The target was a response regulator receiver protein from Alphaproteobacteria, or possibly just one domain of it. Its sequence was: MGRALRIAVVVEDDRAVRDLAAAILEETDLQVVEVESGEEALYHLKQHAEEVELVFTDVRLPCLFDGVDLARAISTRWPWIKVVVTSGAPGDRLNHLPTSATYLPKPWSALDVLIAAERAGQAL

The site we will look at combines a loop of the target, C63 through D66, with helical residues including E39, L42, K46, D69, R72, A73, R77, R93 and H96. The binder was a nanobody of 113 residues, numbered sequentially along its chain rather than by an antibody scheme. It started as: QVQLVESGGGLVQPGRSLRLSCAASGYTDSDDTWAWYRQAPGKQRELVASIDSDGYAKYADSVKGRFTISRDNGKNTVYLQMNSLKPEDTAVYYCNVMIGDYWGQGTQVTVSS

Here is the predicted structure of the unmutated complex.
Amino acid sequence: MGRALRIAVVVEDDRAVRDLAAAILEETDLQVVEVESGEEALYHLKQHAEEVELVFTDVRLPCLFDGVDLARAISTRWPWIKVVVTSGAPGDRLNHLPTSATYLPKPWSALDVLIAAERAGQAL
Amino acid sequence: QVQLVESGGGLVQPGRSLRLSCAASGYTDSDDTWAWYRQAPGKQRELVASIDSDGYAKYADSVKGRFTISRDNGKNTVYLQMNSLKPEDTAVYYCNVMIGDYWGQGTQVTVSS
């Protein structure tokens, strides 16, 4: 029974946005774990990275460790994990995303999320 | 064996400066992000400043404009220049490499008249 769990981690401090992203991704074969901060996401990854296929994260998160920091950590330490980064405001932090991360601007539809998640797995 | 060792802490008067250093041995990942945290008595440890492998630095609002983080990859060392120190900066300061998840033992900074 190879990988019995395939997890998507949704990282978003806004409950309405977090619930929506999670509901969209739950329509795939992925089980969704919801967290509210980059630090919580990092803690989960340190324990469970082998089971995680996708991280879907907002750039703006509480505390100093933001979604760009998270994407960079993943690209270095867990490079098999697909990363989708979403933002409502263009800013200088986007220039620092790893090239392996997929950017999804807000506002997004359910289809936008599903396409971004699929494309993250197809990067060359 | 990885060791991170902070130095440069001490007792200083308000308005003065200190420069903290953190040297790593046994760990040389130049792609990691270095950070300084601090913990005041009775408070949670807080991230003060970080600097990534591209040299992009971030600061907590409470220290922005007064503190500067820098790194010297050749010496495997990170620095925190702390200017215009205030009593509320009193804390134990810890260095950390975020991806490797190693921590120093801490150095005390006390700002008091």
């Amino acid at each position: 029974m190879g990988r019995a769990l395939r997890i998507a981690v949704v990282v978003e401090d806004d409950r309405a946005v977090r619930d929506l992203a999670a509901a969209i991704l739950e329509e795939t074969d992925l089980q969704v774990v919801e967290v509210e901060s980059g630090e919580e996401a990092l803690y989960h990854l340190k324990q469970h990275a082998e089971e995680v296929e996708l991280v879907f994260t907002d750039v703006r998160l509480p505390c100093l460790f933001d979604g760009v920091d998270l994407a960079r950590a993943i690209s270095t330490r867990w490079p098999w994990i697909k990363v989708v980064v979403t933002s409502g405001a263009p800013g200088d932090r986007l220039n620092h995303l790893p090239t392996s991360a997929t950017y999804l601007p807000k506002p997004w539809s359910a289809l936008d999320v599903l396409i971004a998640a699929e494309r993250a797995g197809q990067a060359l | 064996q990885v060791q991170l060792v902070e130095s440069g802490g001490g007792l200083v008067q308000p308005g003065r400066s200190l420069r903290l250093s953190c040297a790593a041995s046994g760990y040389t990942d130049s792609d990691d992000t270095w950070a300084w945290y601090r913990q005041a008595p009775g408070k949670q440890r807080e991230l003060v400043a970080s600097i990534d492998s591209d040299g992009y630095a971030k600061y907590a609002d409470s220290v922005k404009g007064r503190f500067t983080i820098s790194r010297d990859n050749g010496k495997n060392t990170v620095y925190l220049q702390m200017n215009s120190l205030k009593p509320e900066d009193t804390a134990v300061y810890y260095c950390n490499v975020m991806i490797g998840d190693y921590w120093g033992q801490g150095t005390q900074v006390t700002v008091s008249s």

Every structure and every effect on binding here came from computation, not experiment. Each design was built on, and compared with, the best so far, which I will call the parent. The starting nanobody could not be placed reliably on the target, so its residues had no contacts to report.

We begin with G55→D/M98→R/I99→L, one mutation in the binder's CDR2 and two in CDR3. Relative to the parent, this likely made a looser binder. Its placement was just as uncertain, so no contact explained the loss, and the mutations were dropped.

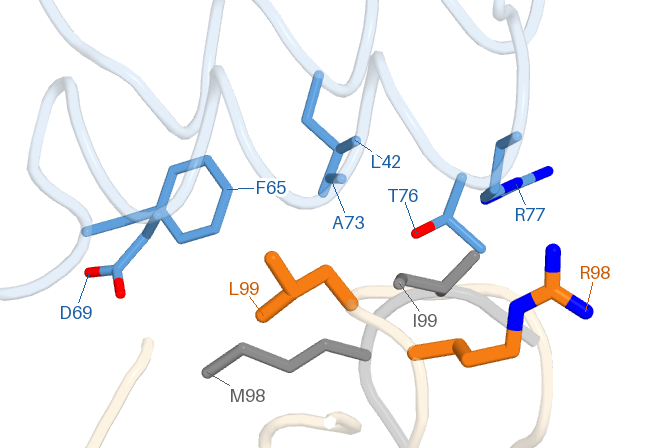
I99→L and M98→R are shown with target L42, F65, D69 and R77, with old side chains gray, new ones orange and target residues blue. Only one of the repeated predictions is pictured each time, with dashes for its possible hydrogen bonds; the discussion ignores those that don't recur across predictions.

Next came S53→D/Y56→W/Y59→D, all in CDR2. Predicted binding was on par with the parent's. This time the model did settle on an arrangement: D53 formed a salt bridge with target R72, W56 lay against R93 and H96, and D59 grazed L64. These were chemically sensible pairings, but they brought no net gain and were not kept.

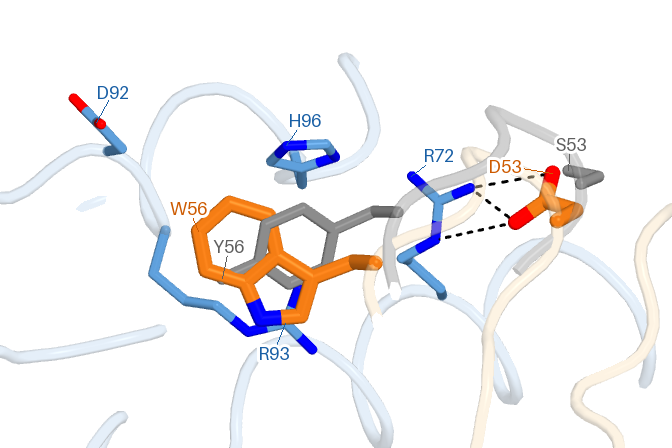
Y56→W and S53→D are shown with target R72, D92, R93 and H96.

D52→E/D101→K lengthened an acid in CDR2 and reversed a charge in CDR3. When modeled, the pair appeared to impair binding. With no dependable structure, we cannot tell whether length or charge mattered.

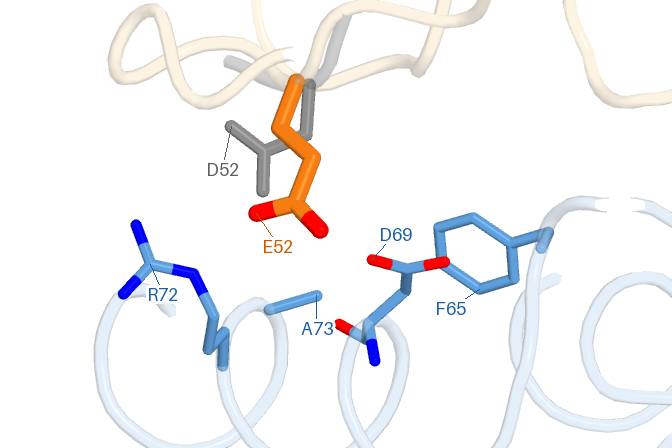
D52→E is shown with target F65, D69, R72 and A73, the old binder overlaid on the new pose.

D54→Y/Y56→W/D101→A added aromatic bulk to CDR2 and removed an acid from each of two loops. Introducing these mutations decreased the predicted affinity. The docking remained unresolved, and no single mutation could be blamed.

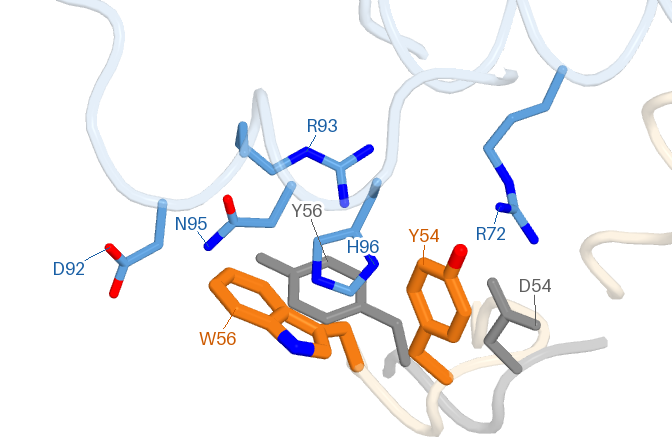
Y56→W and D54→Y are shown with target R72, D92, R93 and H96.

Y56→M/I99→L traded a CDR2 ring for a flexible chain and moved the branch point of a CDR3 side chain. This variant's computed affinity seemed lower than the parent's. Both mutations altered shape while keeping hydrophobic character, but there were no trustworthy contacts to interpret.

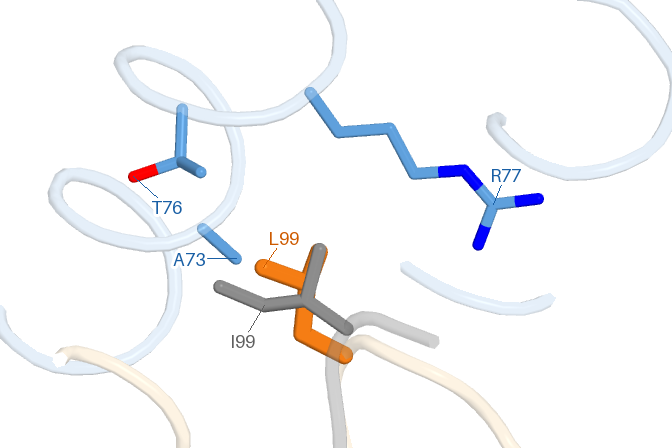
I99→L is shown with target A73, T76 and R77.

S53→L, on its own, replaced a small hydroxyl side chain in CDR2 with a larger, nonpolar one. That likely made the binder neither tighter nor looser. The position seemed tolerant in this poorly placed parent, and the serine stayed.

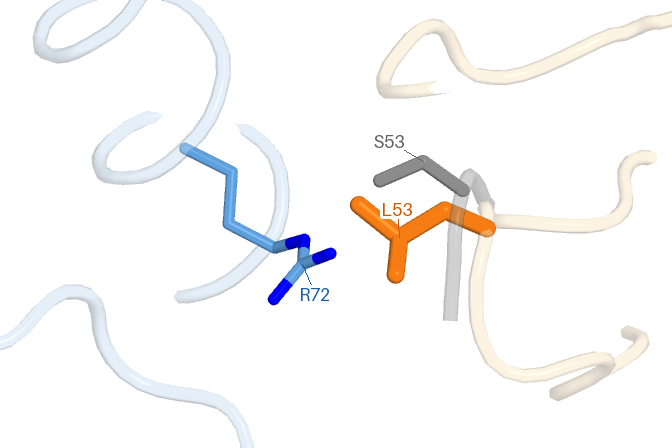
S53→L is shown with target R72.

Y56→Q/Y59→R exchanged two CDR2 tyrosines for an amide and a positive charge. Predicted binding was worse than the parent's. The model offered no firm orientation, and so no structural reason.

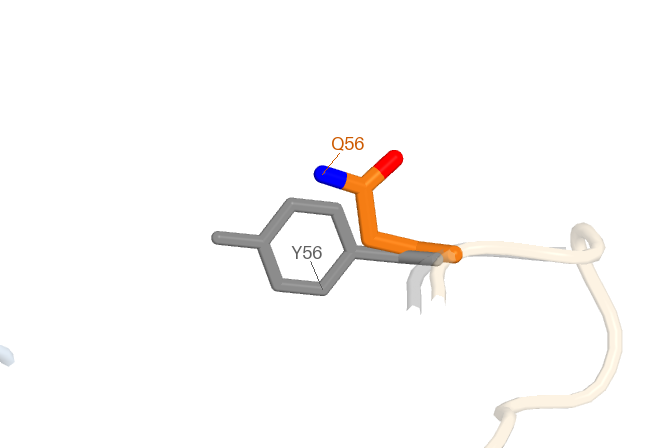
Y56→Q is shown with the old binder overlaid on the new pose and no target residue near enough to draw.

Y56→E/M98→L/I99→L put an acid in CDR2 and adjacent leucines in CDR3. In the model, this appeared to weaken binding. Again, the contacts were too uncertain to separate the mutations.

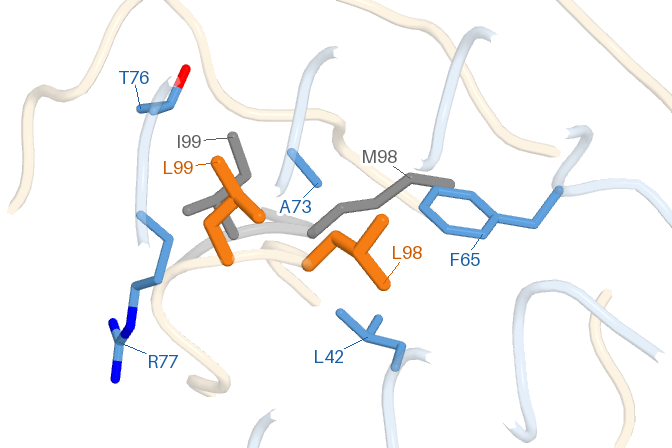
I99→L and M98→L are shown with target L42, F65, A73 and R77.

S53→A/Y56→G trimmed CDR2, removing a hydroxyl and an entire side chain. Introducing the pair lowered the computed affinity. Glycine offers little packing surface and makes a loop more flexible, which may have cost something, although no reliable structure supported that guess.

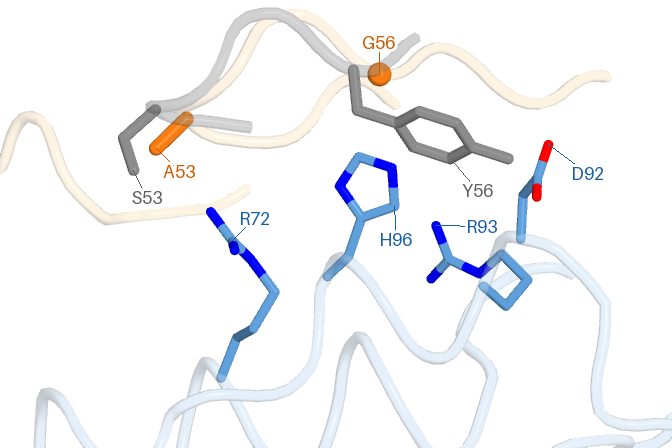
Y56→G and S53→A are shown with target R72, D92, R93 and H96.

T33→E/I99→L combined a new acid in CDR1 with the leucine in CDR3. The variant's predicted affinity seemed lower than the parent's, and its placement stayed unclear. Every design containing I99→L had now lost ground, but that mutation had never been tested alone.

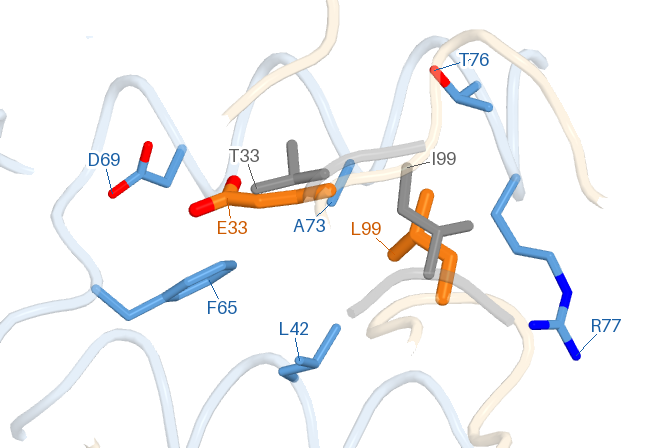
I99→L and T33→E are shown with target L42, F65, D69 and R77.

Y59→R then returned by itself, in a parent that was still the starting nanobody. It likely left the binder neither tighter nor looser, and it gave no clear pose. That suggested the earlier loss with Y56→Q/Y59→R came from the glutamine, or from the combination.

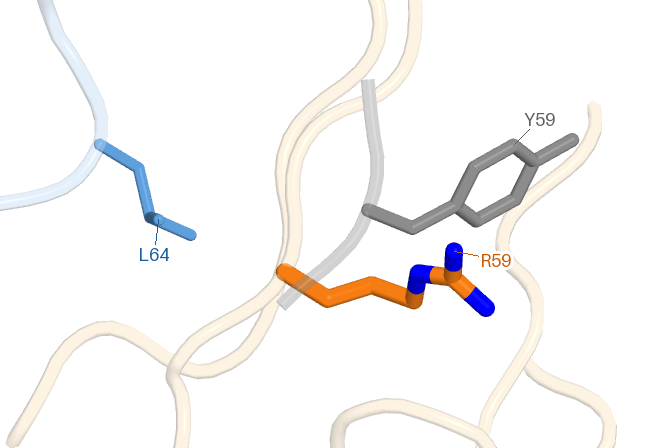
Y59→R is shown with target L64.

M98→I replaced a flexible CDR3 side chain with a branched one. Computed binding was about equal to the parent's. The isoleucine did find a defined place against target F65, a natural hydrophobic partner, but that was apparently not enough for a gain, and it was not retained.

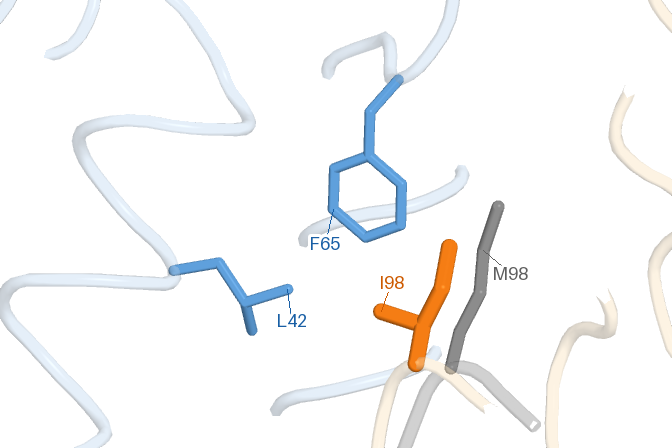
M98→I is shown with target L42 and F65.

D52→S/D54→F/Y56→T removed two acids from CDR2 and shifted its aromatic ring from position 56 to 54. The modeled result was impaired binding. No dependable contacts emerged to say why.

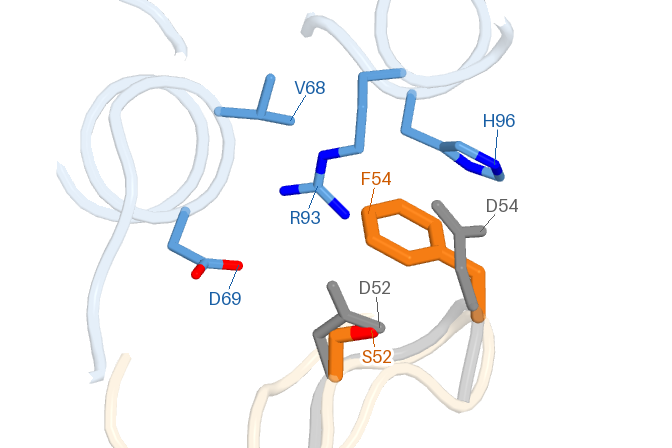
D54→F and D52→S are shown with target V68, D69, R93 and H96, the old binder overlaid on the new pose.

K58→V swapped a long, positive CDR2 side chain, with no assignable partner, for a short, nonpolar one. Introducing it decreased the predicted affinity. The pose was still uncertain, but this was a single mutation, so the lysine's charge or reach probably contributed something.

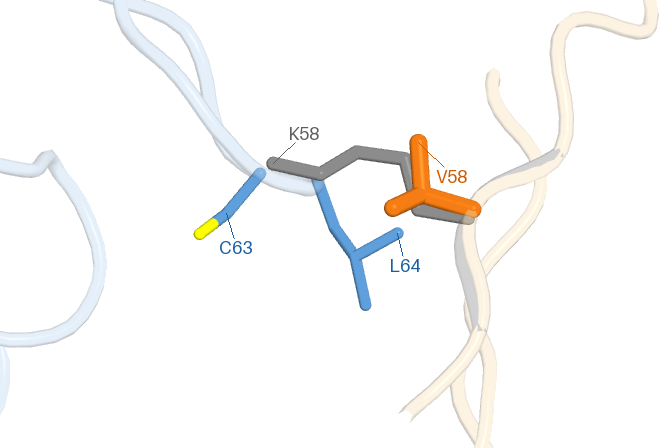
K58→V is shown with target C63 and L64, the old binder overlaid on the new pose.

D54→V replaced a CDR2 acid with a small, branched hydrophobe. Seemingly, the computed affinity was the same as the parent's. The nanobody still had no settled position, and the starting sequence remained the parent.

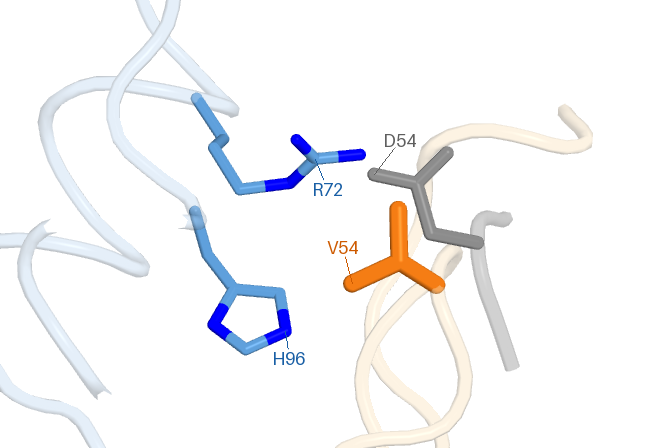
D54→V is shown with target R72 and H96.

K58→R exchanged that same CDR2 lysine for the other long, positive residue. This likely made a far tighter binder than the parent, and the complex now had a well-defined pose. R58 formed salt bridges with target D66 and D69, hydrogen-bonded to the backbone of L64 and rested against that residue, although it also sat near the like charge of R93.

Why should so conservative a mutation matter? Charge alone cannot be the answer, because lysine had that too. Arginine's flat guanidinium group can donate hydrogen bonds in several directions, so it probably engaged the acids and the backbone together in a way that lysine could not, and valine had no means to do so at all. This design became the parent.

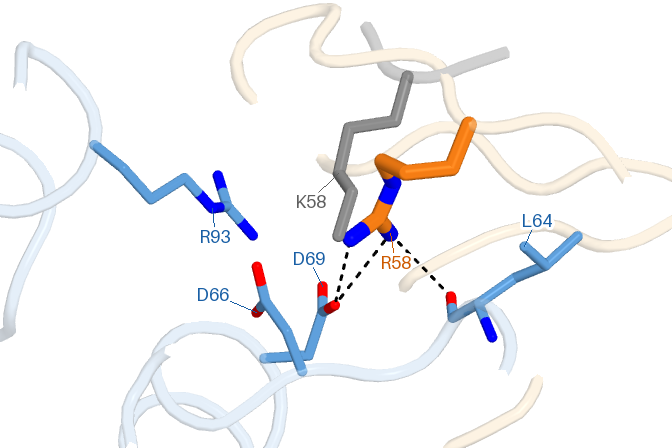
K58→R is shown with target L64, D66, D69 and R93.

On that background came D54→Y/M98→R/G100→D. In the parent, D54 of CDR2 had a salt bridge with target R72, and it both hydrogen-bonded to and lay against H96. In CDR3, M98 rested on F65 and made a hydrogen bond from its backbone to K46, while G100 only brushed R77. Predicted binding was better than the parent's, and all three mutations were carried forward.

Y54 now lay against R72 and H96 and hydrogen-bonded to R72. R98 kept the contact with F65, while adding a salt bridge to E39 and hydrogen bonds to the backbone of C63 and L64. D100 formed a salt bridge with R77. Elsewhere, binder D32 also paired with R77, framework L47 met target C63, and the backbone of binder I99 switched its hydrogen bond from R77 to K46. Binder D52 lost its salt bridge to R72, and D101 lost contact with K46.

Better charge matching around CDR3 was a plausible reason, but the credit belonged to the set. Notice that D54→Y and M98→R had each appeared in designs predicted to be worse, with different companions and without R58.

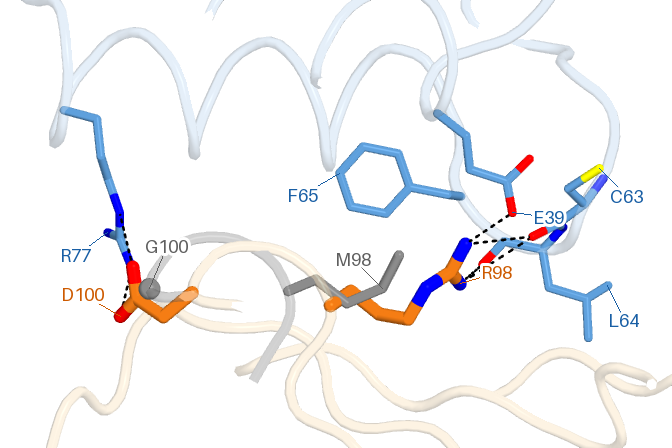
M98→R and G100→D are shown with target E39, C63, L64, F65 and R77.

D100→L replaced the CDR3 aspartate that paired with target R77 with a nonpolar residue of similar size. In the model, it appeared to impair binding severely. Leucine still touched R77 but could not form the salt bridge, and the bridge from binder D32 to R77 disappeared as well. The likely lesson was that this arginine favored acidic partners over hydrophobic contact. Since glycine had been workable here, leucine's bulk may also have hurt. The parent kept D100.

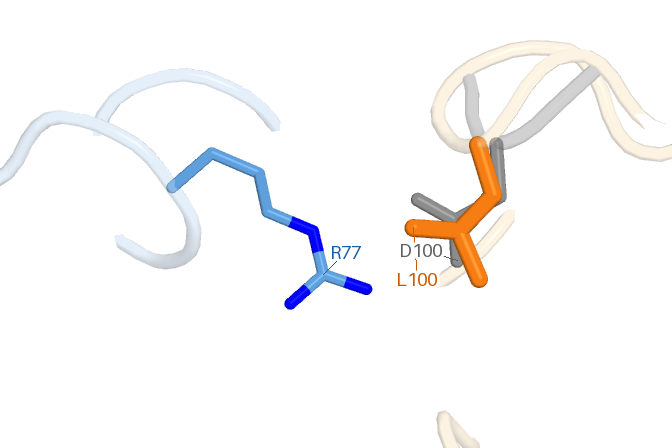
D100→L is shown with target R77.

T33→V/Y56→W changed a CDR1 threonine that hydrogen-bonded to target D69 and a CDR2 tyrosine that lay against R93. Introducing the pair increased the predicted affinity, and both were kept. V33 gave up the hydrogen bond but nestled against F65 and D69, while W56 spanned R93 and H96.

Valine has nearly threonine's shape, with a methyl in place of the hydroxyl, which suits a neighboring phenylalanine. Tryptophan offers a broader ring to arginine and histidine. Added packing may therefore have outweighed the lost hydrogen bond, though neither mutation was isolated, and Y56→W had brought no gain in its earlier combinations on the starting nanobody.

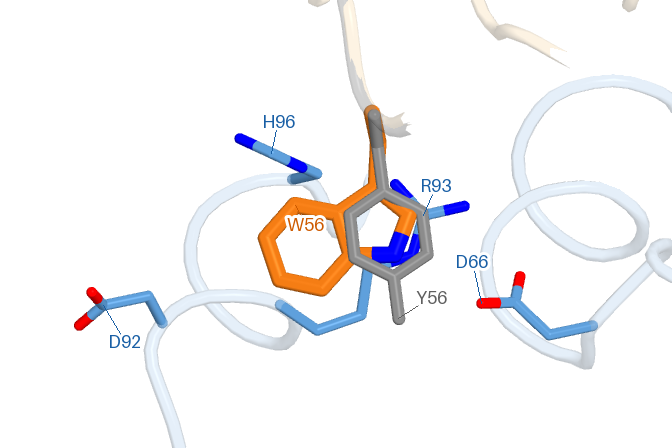
Y56→W is shown with target D66, D92, R93 and H96.

That design was the best overall. It carried T33→V/D54→Y/Y56→W/K58→R/M98→R/G100→D, had a confidently modeled interface, and was predicted to bind far better than the start. Its sequence was: QVQLVESGGGLVQPGRSLRLSCAASGYTDSDDVWAWYRQAPGKQRELVASIDSYGWARYADSVKGRFTISRDNGKNTVYLQMNSLKPEDTAVYYCNVRIDDYWGQGTQVTVSS

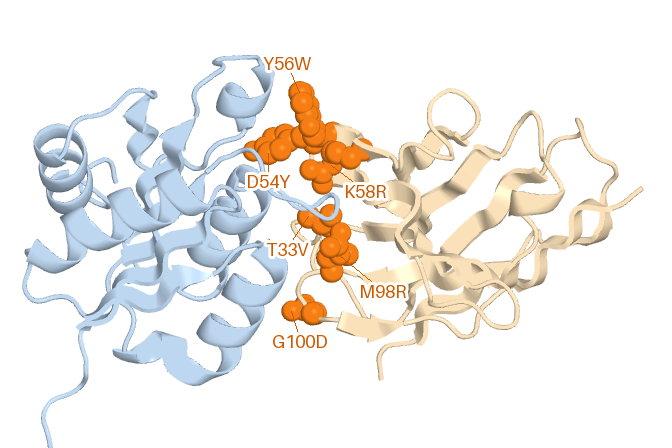
The whole final complex is shown with the target pale blue, the binder pale orange and the side chains that differ from the start as orange spheres.

So what does this target want from a binder? Most clearly, the predictions favored arginine at binder position 58, reaching target D66, D69 and the L64 backbone, and an acid at 100, facing R77 alongside binder D29 and D32. Each of those two positions was backed by a single-mutation comparison.

With less certainty, because they arrived in groups, the predictions favored arginine at 98 to reach E39 and the backbone of the target loop, aromatic rings at 54 and 56 against R72, H96 and R93, and a small hydrophobe at 33 beside F65. Unchanged binder residues completed the interface: I99 against L42, F65, A73 and R77, L47 against C63 and L64, S50 and S53 hydrogen-bonded to the L64 backbone and R72 respectively, and D52 paired with R93, despite lying near the like charge of D69.

The predictions argued against valine at 58 and leucine at 100 and, more tentatively, against leucine at 99 or a nonaromatic residue at 56. They also cautioned against judging a mutation only in a binder with no settled pose. What they favored was arginines facing the target's acids and exposed backbone, acids facing R77, and close packing around F65 and H96.